Reshaping an antibody interface against an IclR family regulator domain

The starting design is an antibody Fv that sits across helices, strands and loops of an IclR family transcriptional regulator domain-containing protein from Leucobacter aridicollis. Every structure here is computed, and each verdict on binding comes from a prediction about the interface, not a measurement.

Target: MVTPIWSTGGGRALLWHRERTEILDLLAASSFIGVGGPNASRSPADVVDRLEQDRGTGYIEAVEEFEYGVVEIAAPVLVEGDAVAAVSAACHSTDTQARARLRTEVPRLAMHLGSIAGRPVVPAD

Starting design: VH: QVQLQQSGPELVRPGVSVKISCKGSGYRFTVYLIHWVKQSHAESLEWIGVINPRNGKTNYNQKFKDKATMTVDISSSTAYLELARLTSEDSAIYYCARSANNPKVFEYWGQGTLVTVSS VL: DIVMTQTPKFLLVSAGDKVTITCKASQSVEEYLTWYQQKPGQSPKLLIYYAEDRYTGVPDRFTGSGYGTDFTFTISTVQAEDLAVYFCQQGYDDPLTFGGGTKVEIK

A model of the two together, with the target as the first chain:
């Protein structure tokens, strides 16, 4: 089973660095019918609009976008502005304590990984 | 190799405006936020505000809303801070800082721009 | 505005001493607390974020701890190159605010 990149928080995090027109072109032939959960994106413009808001907070909280009852918190691993990976975790949509914890822990780990991945390896003597 | 290179020192008279530049290099300019910070003396840092280079949206500290204007030029990877109607209270070092992945952590800082307002 | 009260304002210490700096927030900032080092004539430099995470390349003698309103920054064995002003900064709510700084000098 292939999951469309736009239907998950982790997938949307991988688009973090792309421009609006680039994302619209990438998704132009995509079908949004019957894909994802009750709050899934319904058009390429919807995906970009959500991502623009996510960039303001530094992480994605995808509430039932992939599956009913599931919240995904995701953040990009950035190296010099390129999203080279994503960190994500999921919890039940009604678990307010888990959601609050993941909103901090996921972007925190993504930041740590980005700083490590971007650092040149220096040989030890 | 991330670098934020700021424009040089400014010596100006009261009542004029000054525009400071901050050129980012070594990274995708539009992916991170640019903050501006005022240092009036060694132990006084004040946040002026933040600009998102992708869309030009700003959030200002209310204290600086009528003093400062932040803009960006994506084509030159440069952020600008304009300070209006300068007084001696505006004499300070002004820093640009690039966010980390966390938009409220300042990962890289420019070298600072000294603004001196003299009569 | 969240007021960050940083103490002490000044420390004169010997190389090898332990330095402890505290930062108290006027309301909870959870773990959204960052520490910067500013050496003479330089711009600030990121040391610690999320209250206790060391930024890459920062020596392990620098540690941070705390949650909510009370935060501590420690240099376990201070070295001559640690002469600087240290600032805390909250990243919880706008406007972002800094502590008043702590100047650390080495005798």
């Amino acid at each position: 089973m292939v999951t469309p990149i736009w239907s998950t928080g982790g997938g949307r995090a991988l688009l973090w660095h792309r421009e609006r027109t680039e994302i619209l072109d990438l998704l132009a032939a995509s079908s949004f019918i019957g894909v994802g959960g009750p709050n899934a994106s319904r058009s390429p413009a919807d995906v970009v609009d959500r991502l623009e808001q996510d960039r303001g907070t530094g992480y994605i909280e995808a509430v039932e976008e992939f599956e009913y009852g599931v919240v995904e918190i995701a953040a990009p691993v950035l190296v010099e502005g390129d999203a080279v990976a994503a960190v994500s975790a999921a919890c039940h949509s009604t678990d307010t304590q888990a959601r609050a914890r993941l909103r901090t822990e996921v972007p925190r780990l993504a930041m740590h990984l980005g700083s490590i991945a971007g650092r040149p390896v220096v040989p030890a003597d | 190799q991330v670098q934020l290179q700021q424009s040089g020192p400014e010596l100006v008279r009261p009542g004029v405006s000054v525009k400071i530049s901050c050129k980012g290099s070594g990274y995708r300019f539009t992916v991170y936020l640019i903050h501006w910070v005022k240092q009036s003396h060694a132990e006084s840092l004040e946040w002026i505000g933040v600009i998102n280079p992708r869309n030009g949206k700003t959030n200002y500290n209310q204290k600086f809303k009528d003093k400062a204007t932040m803009t960006v030029d994506i084509s030159s990877s440069t952020a600008y801070l304009e300070l209006a109607r300068l007084t001696s209270e505006d004499s300070a070092i002004y820093y640009c800082a690039r966010s980390a992945n966390n938009p409220k952590v300042f990962e890289y800082w420019g070298q600072g721009t000294l603004v001196t307002v003299s009569s | 505005d969240i007021v960050m009260t940083q103490t002490p304002k000044f420390l004169l210490v010997s190389a090898g001493d332990k330095v402890t700096i505290t930062c108290k927030a006027s309301q909870s900032v959870e773990e959204y607390l960052t520490w910067y080092q500013q050496k003479p004539g330089q711009s600030p430099k990121l040391l610690i974020y999320y209250a206790e995470d060391r930024y890459t390349g920062v020596p392990d003698r620098f540690t941070g701890s705390g949650y909510g309103t009370d935060f501590t920054f420690t240099i376990s064995t201070v070295q001559a190159e640690d002469l600087a002003v240290y600032f805390c900064q909250q990243g919880y709510d706008d406007p972002l605010t800094f502590g008043g700084g702590t100047k650390v000098e080495i005798k």

H: and L: mark the antibody's heavy and light chains, each numbered sequentially; residues without a prefix belong to the target. CDR-H1 lies against His17 and the stretch from Leu78 to Asp82, CDR-H2 reaches Glu19 and Arg55, and CDR-H3 sits among Gly58, Leu78 and Met111. The light chain follows the helix running from Thr104 to Ser115. Each candidate is made from the running best and compared with it.

We begin with H:p.Val31Ile in CDR-H1, where the valine touches His17, Leu78 and Gly81. Owing to this mutation, the complex is predicted to weaken. Isoleucine keeps His17 and Gly81 but loses Leu78, while H:Tyr27 and H:Arg28 let go of Glu80. The extra methyl group probably nudges the loop off its seat.

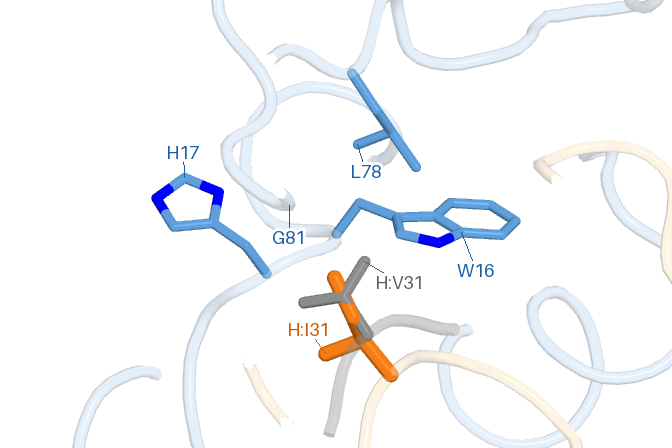
H:p.Val31Ile near Trp16, His17, Leu78 and Gly81, with the old side chain gray, the new one orange and target residues blue. In every panel, a dashed line is a polar contact in that particular model; the text follows the consensus of the predictions, so the two can differ.

H:p.Arg28Thr replaces a CDR-H1 arginine that lies against His17 and Gly81, forms a salt bridge with Asp82 and shares a backbone hydrogen bond with Glu80. Due to the change, the modelled interaction is badly undermined. Threonine touches only Glu19. Short and uncharged, it cannot replace the salt bridge, which probably helps hold the loop in place.

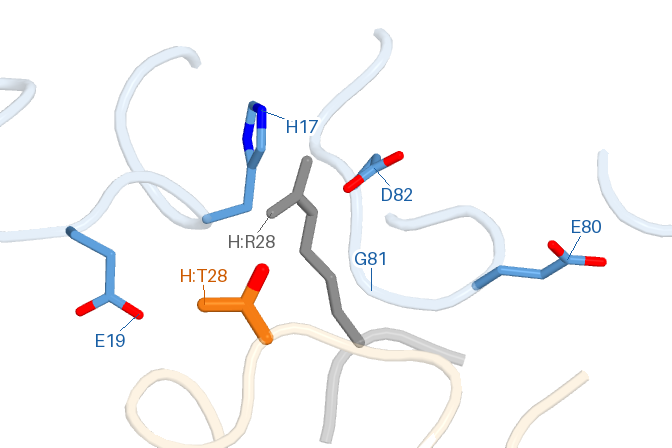
H:p.Arg28Thr near His17, Glu19, Glu80, Gly81 and Asp82.

L:p.Tyr49Leu alters a framework tyrosine resting on Met111. Assuming the binder acquires it, the complex is expected to be far less stable. No reliable pose emerges, so I can only infer that methionine is better served by a broad aromatic face than by a branched side chain.

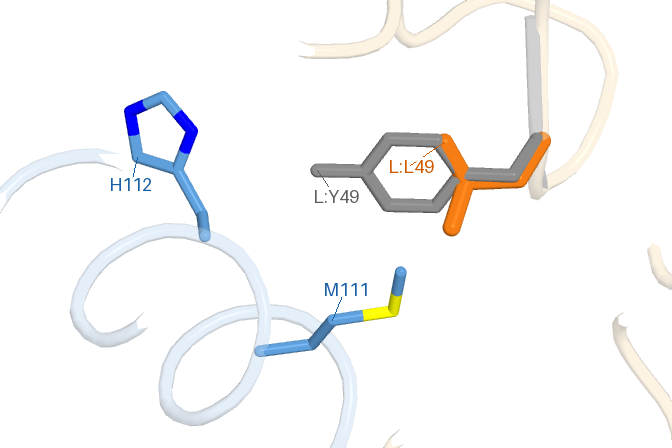
L:p.Tyr49Leu near Met111 and His112.

Back in CDR-H1, H:p.Tyr32His changes a residue that covers Leu78 and Gly81 and hydrogen-bonds to the Gly81 backbone. The mutation sharply weakens predicted binding. The antibody cannot be placed with confidence; the smaller, more polar ring may be unable both to cover the leucine and to reach the backbone.

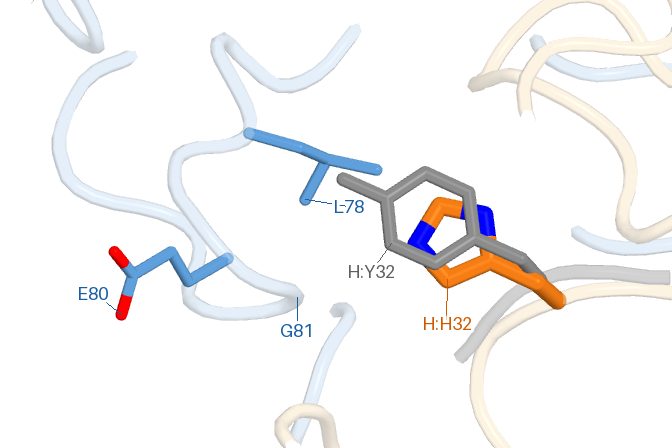
H:p.Tyr32His near Leu78, Glu80 and Gly81.

H:p.Gly26Asn adds a side chain where CDR-H1 just grazes Glu80. After this mutation, the computed affinity is about the same, and the running best stands. Asparagine also only brushes Glu80, as one might expect at the rim.

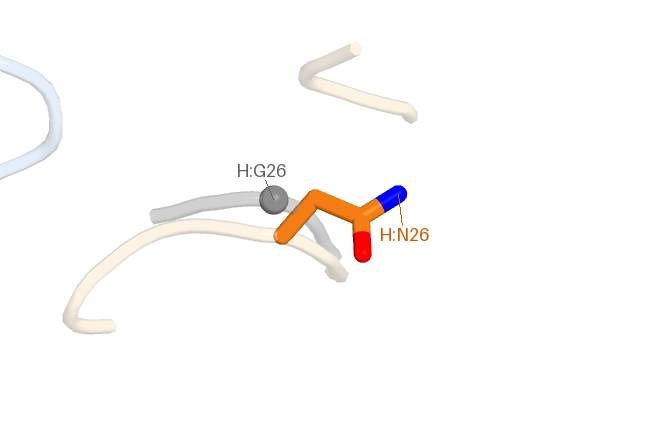
H:p.Gly26Asn, with no target residue close enough to be drawn.

H:p.Tyr32Asn returns to the tyrosine over Leu78 and Gly81. On this prediction, it would make binding much weaker. Again there is no trustworthy pose. Asparagine and histidine can both form hydrogen bonds, so tyrosine's length and surface area probably matter too.

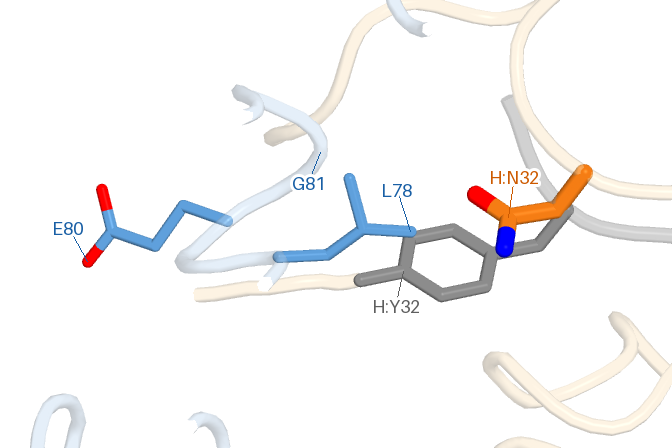
H:p.Tyr32Asn near Leu78, Glu80 and Gly81.

L:p.Tyr50Phe removes the hydroxyl from a CDR-L2 ring that contacts Thr104 and Arg108. Owing to this mutation, the modelled complex weakens. Phenylalanine stays against Arg108 but loses Thr104, suggesting that the polar tip helps the ring sit on this part of the helix.

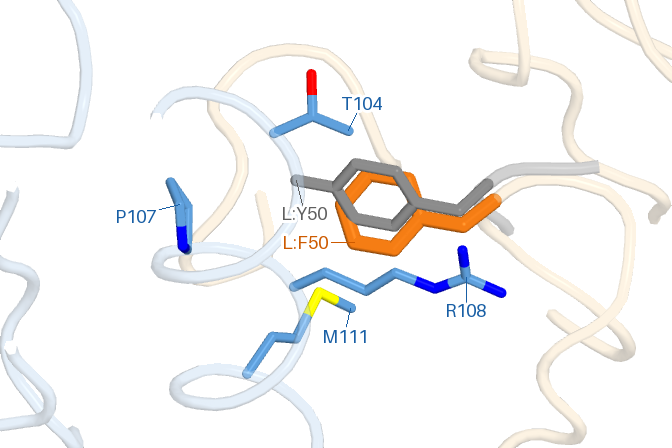
L:p.Tyr50Phe near Thr104, Pro107, Arg108 and Met111.

Next comes H:p.Arg54Trp + L:p.Tyr50Trp. The CDR-H2 arginine pairs with Glu19, hydrogen-bonds to the Arg18 backbone and lies against the like-charged Arg55; the tyrosine touches Thr104 and Arg108. Due to the pair, the predicted interaction is undermined. H:Trp54 spreads over Arg20, Val48, Glu52 and Arg55, and L:Trp50 over Pro107, Arg108 and Met111. This packing may not repay the lost polar bonds, including one from L:Thr56 to Arg119, but neither mutation can be blamed alone.

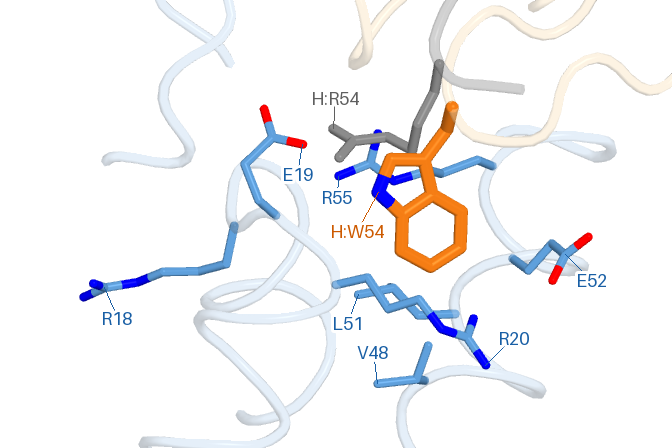
H:p.Arg54Trp near Arg18, Glu19, Arg20, Val48, Glu52 and Arg55.

H:p.Asn101Val alters a CDR-H3 residue that hydrogen-bonds to the Pro76 backbone and sits against Leu78 and Met111. Assuming the binder acquires it, the complex is expected to be more stable, and this becomes the running best. Valine gives up the hydrogen bond but nestles against all three residues, while L:Glu52 gains a salt bridge with Arg108. A compact hydrophobic group probably suits this greasy patch better than an amide.

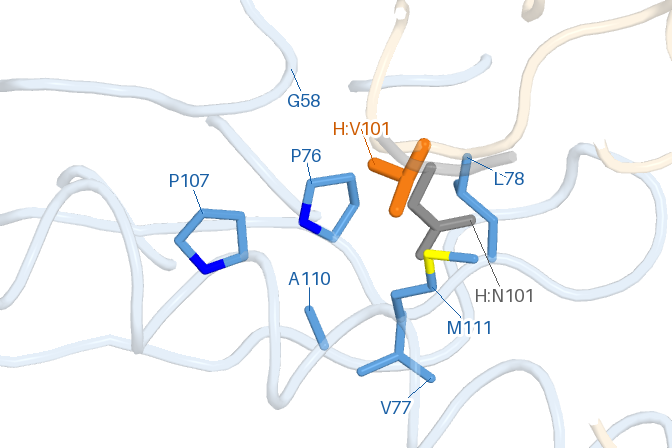
H:p.Asn101Val near Gly58, Pro76, Leu78, Pro107 and Met111.

On that background, L:p.Tyr49Leu again replaces the ring resting on Met111. The mutation greatly weakens predicted binding. This time we can see leucine touching Met111, while H:Val101 loses its own contact there. Merely reaching the methionine seems insufficient; the ring may also support the surrounding packing.

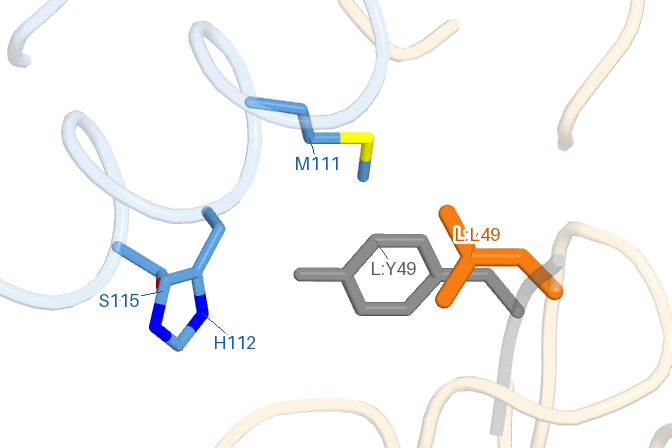
L:p.Tyr49Leu near Met111, His112 and Ser115.

H:p.Arg28Leu + H:p.Tyr32Glu changes both the arginine paired with Asp82 and the tyrosine lying over Leu78 and Gly81. After these mutations, the computed affinity is far lower, with no dependable pose. Their effects cannot be separated, but removing a positive charge and adding a negative one near Glu80 and Asp82 is plausibly unfavorable.

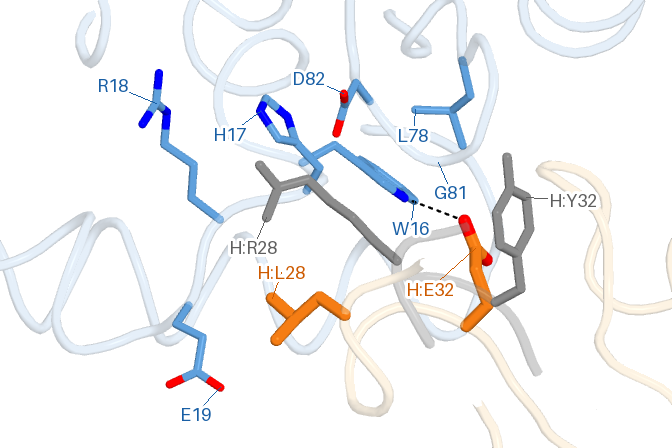
H:p.Arg28Leu + H:p.Tyr32Glu near His17, Glu19, Leu78, Gly81 and Asp82.

H:p.Val31Ile now returns alongside H:Val101, where the valine at H:31 touches His17 and Gly81. On this prediction, it would make binding stronger, and it is carried forward. The pose shifts: isoleucine meets His17, Arg18 and Arg55, H:Val101 reaches Trp16, and H:Arg28 leaves Glu80 and Gly81 for Glu19 and a salt bridge with Glu22. The opposite result earlier suggests that the CDR-H3 change lets the larger side chain find a useful seat.

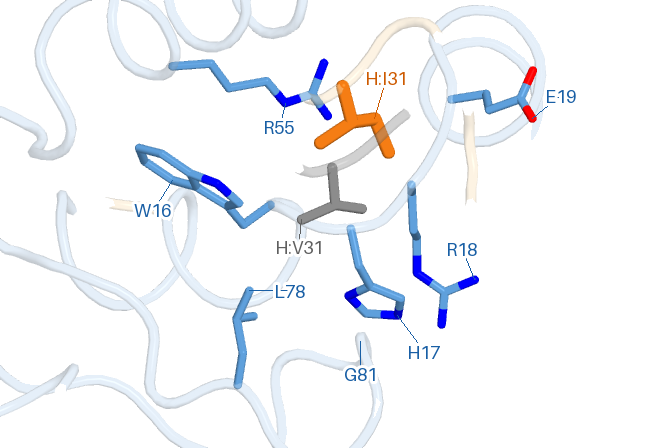
H:p.Val31Ile near Trp16, His17, Arg18, Arg55, Leu78 and Gly81.

In H:p.Val101Trp + L:p.Glu31Asn, the valine being replaced sits among Trp16, Gly58, Pro76 and Leu78. The CDR-L1 glutamate touches Thr104 and pairs with Arg108, though it is near the like-charged Glu105. Owing to the two mutations, the predicted complex weakens severely, and its pose is uncertain. Tryptophan may overfill the site, the missing charge may matter, or both.

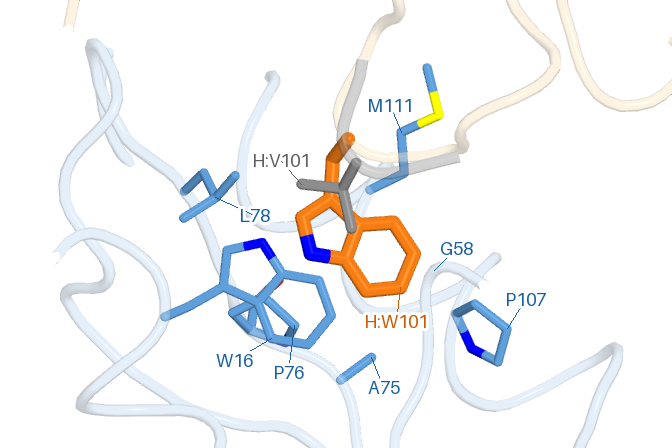
H:p.Val101Trp near Trp16, Gly58, Pro76, Leu78 and Met111.

H:p.Ala100Leu + L:p.Gly91Phe enlarges a CDR-H3 alanine touching Met111 and a CDR-L3 glycine with no consistent target contact. Due to this pair, the modelled interaction is reinforced, giving a new running best. Leucine lies against Met111, while phenylalanine makes no lasting target contact. The pose shifts again, returning H:Tyr27 and H:Arg28 to Glu80 at the cost of the Glu22 salt bridge. Leucine may cover the methionine better and phenylalanine may brace the loops from within, but the credit cannot be divided.

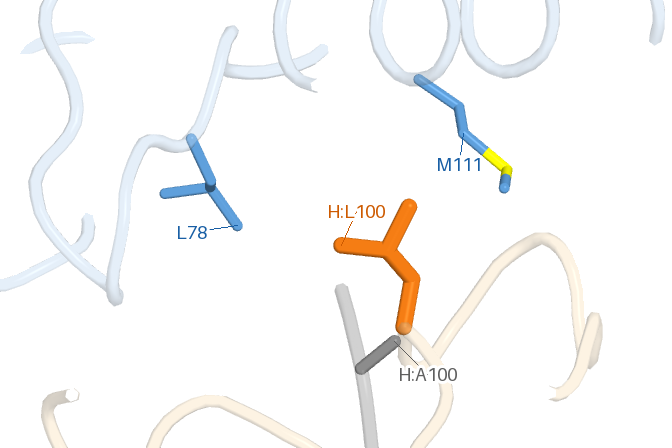
H:p.Ala100Leu near Leu78 and Met111.

L:p.Thr56His changes a CDR-L2 residue that touches Ser115 and hydrogen-bonds to Arg119. Assuming the binder acquires it, the complex is expected to be about as stable as before, so threonine stays. Histidine packs against Ile116 and Arg119 instead, apparently an even trade.

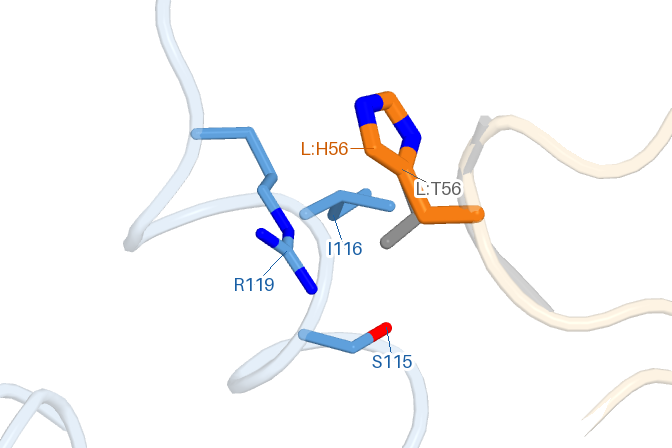
L:p.Thr56His near Ser115, Ile116 and Arg119.

The best design overall carries H:p.Val31Ile + H:p.Ala100Leu + H:p.Asn101Val + L:p.Gly91Phe. Its interface is confidently modelled, and its predicted binding is far better than at the start.

Final design: VH: QVQLQQSGPELVRPGVSVKISCKGSGYRFTIYLIHWVKQSHAESLEWIGVINPRNGKTNYNQKFKDKATMTVDISSSTAYLELARLTSEDSAIYYCARSLVNPKVFEYWGQGTLVTVSS VL: DIVMTQTPKFLLVSAGDKVTITCKASQSVEEYLTWYQQKPGQSPKLLIYYAEDRYTGVPDRFTGSGYGTDFTFTISTVQAEDLAVYFCQQFYDDPLTFGGGTKVEIK

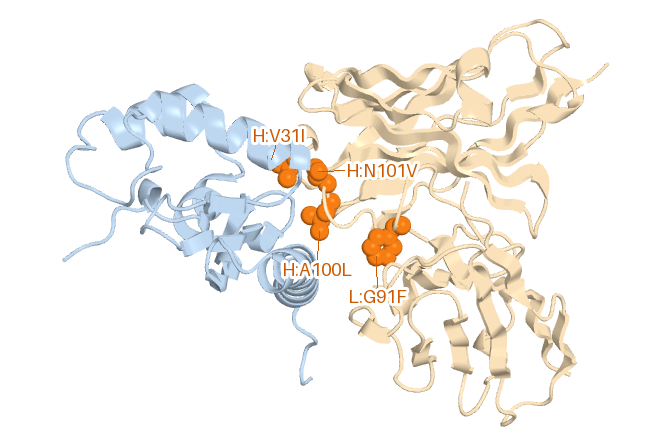
The whole final complex, with the target pale blue, the binder pale orange and side chains that differ from the start as orange spheres.

For this target, the predictions favor a long, positive arginine at H:28 beside Asp82 and a tyrosine at H:32 over Leu78 and Gly81. Around Met111 they favor the aromatic L:Tyr49 and a hydrophobic CDR-H3: compact valine at H:101, which ends up against Thr57 and Gly58, and leucine at H:100, tested only together with L:Phe91. Isoleucine at H:31 helps once H:Val101 is present. Arg108 takes tyrosine at L:50, with L:Glu31, L:Glu52 and L:Asp53 supplying opposite charges, although none of these acids is tested alone. The peripheral H:26 and L:56 tolerate the changes tried. The predictions argue against shortening H:Arg28, shrinking H:Tyr32 or L:Tyr49, and stripping the hydroxyl from L:Tyr50, and they offer no support for the combinations that add tryptophan.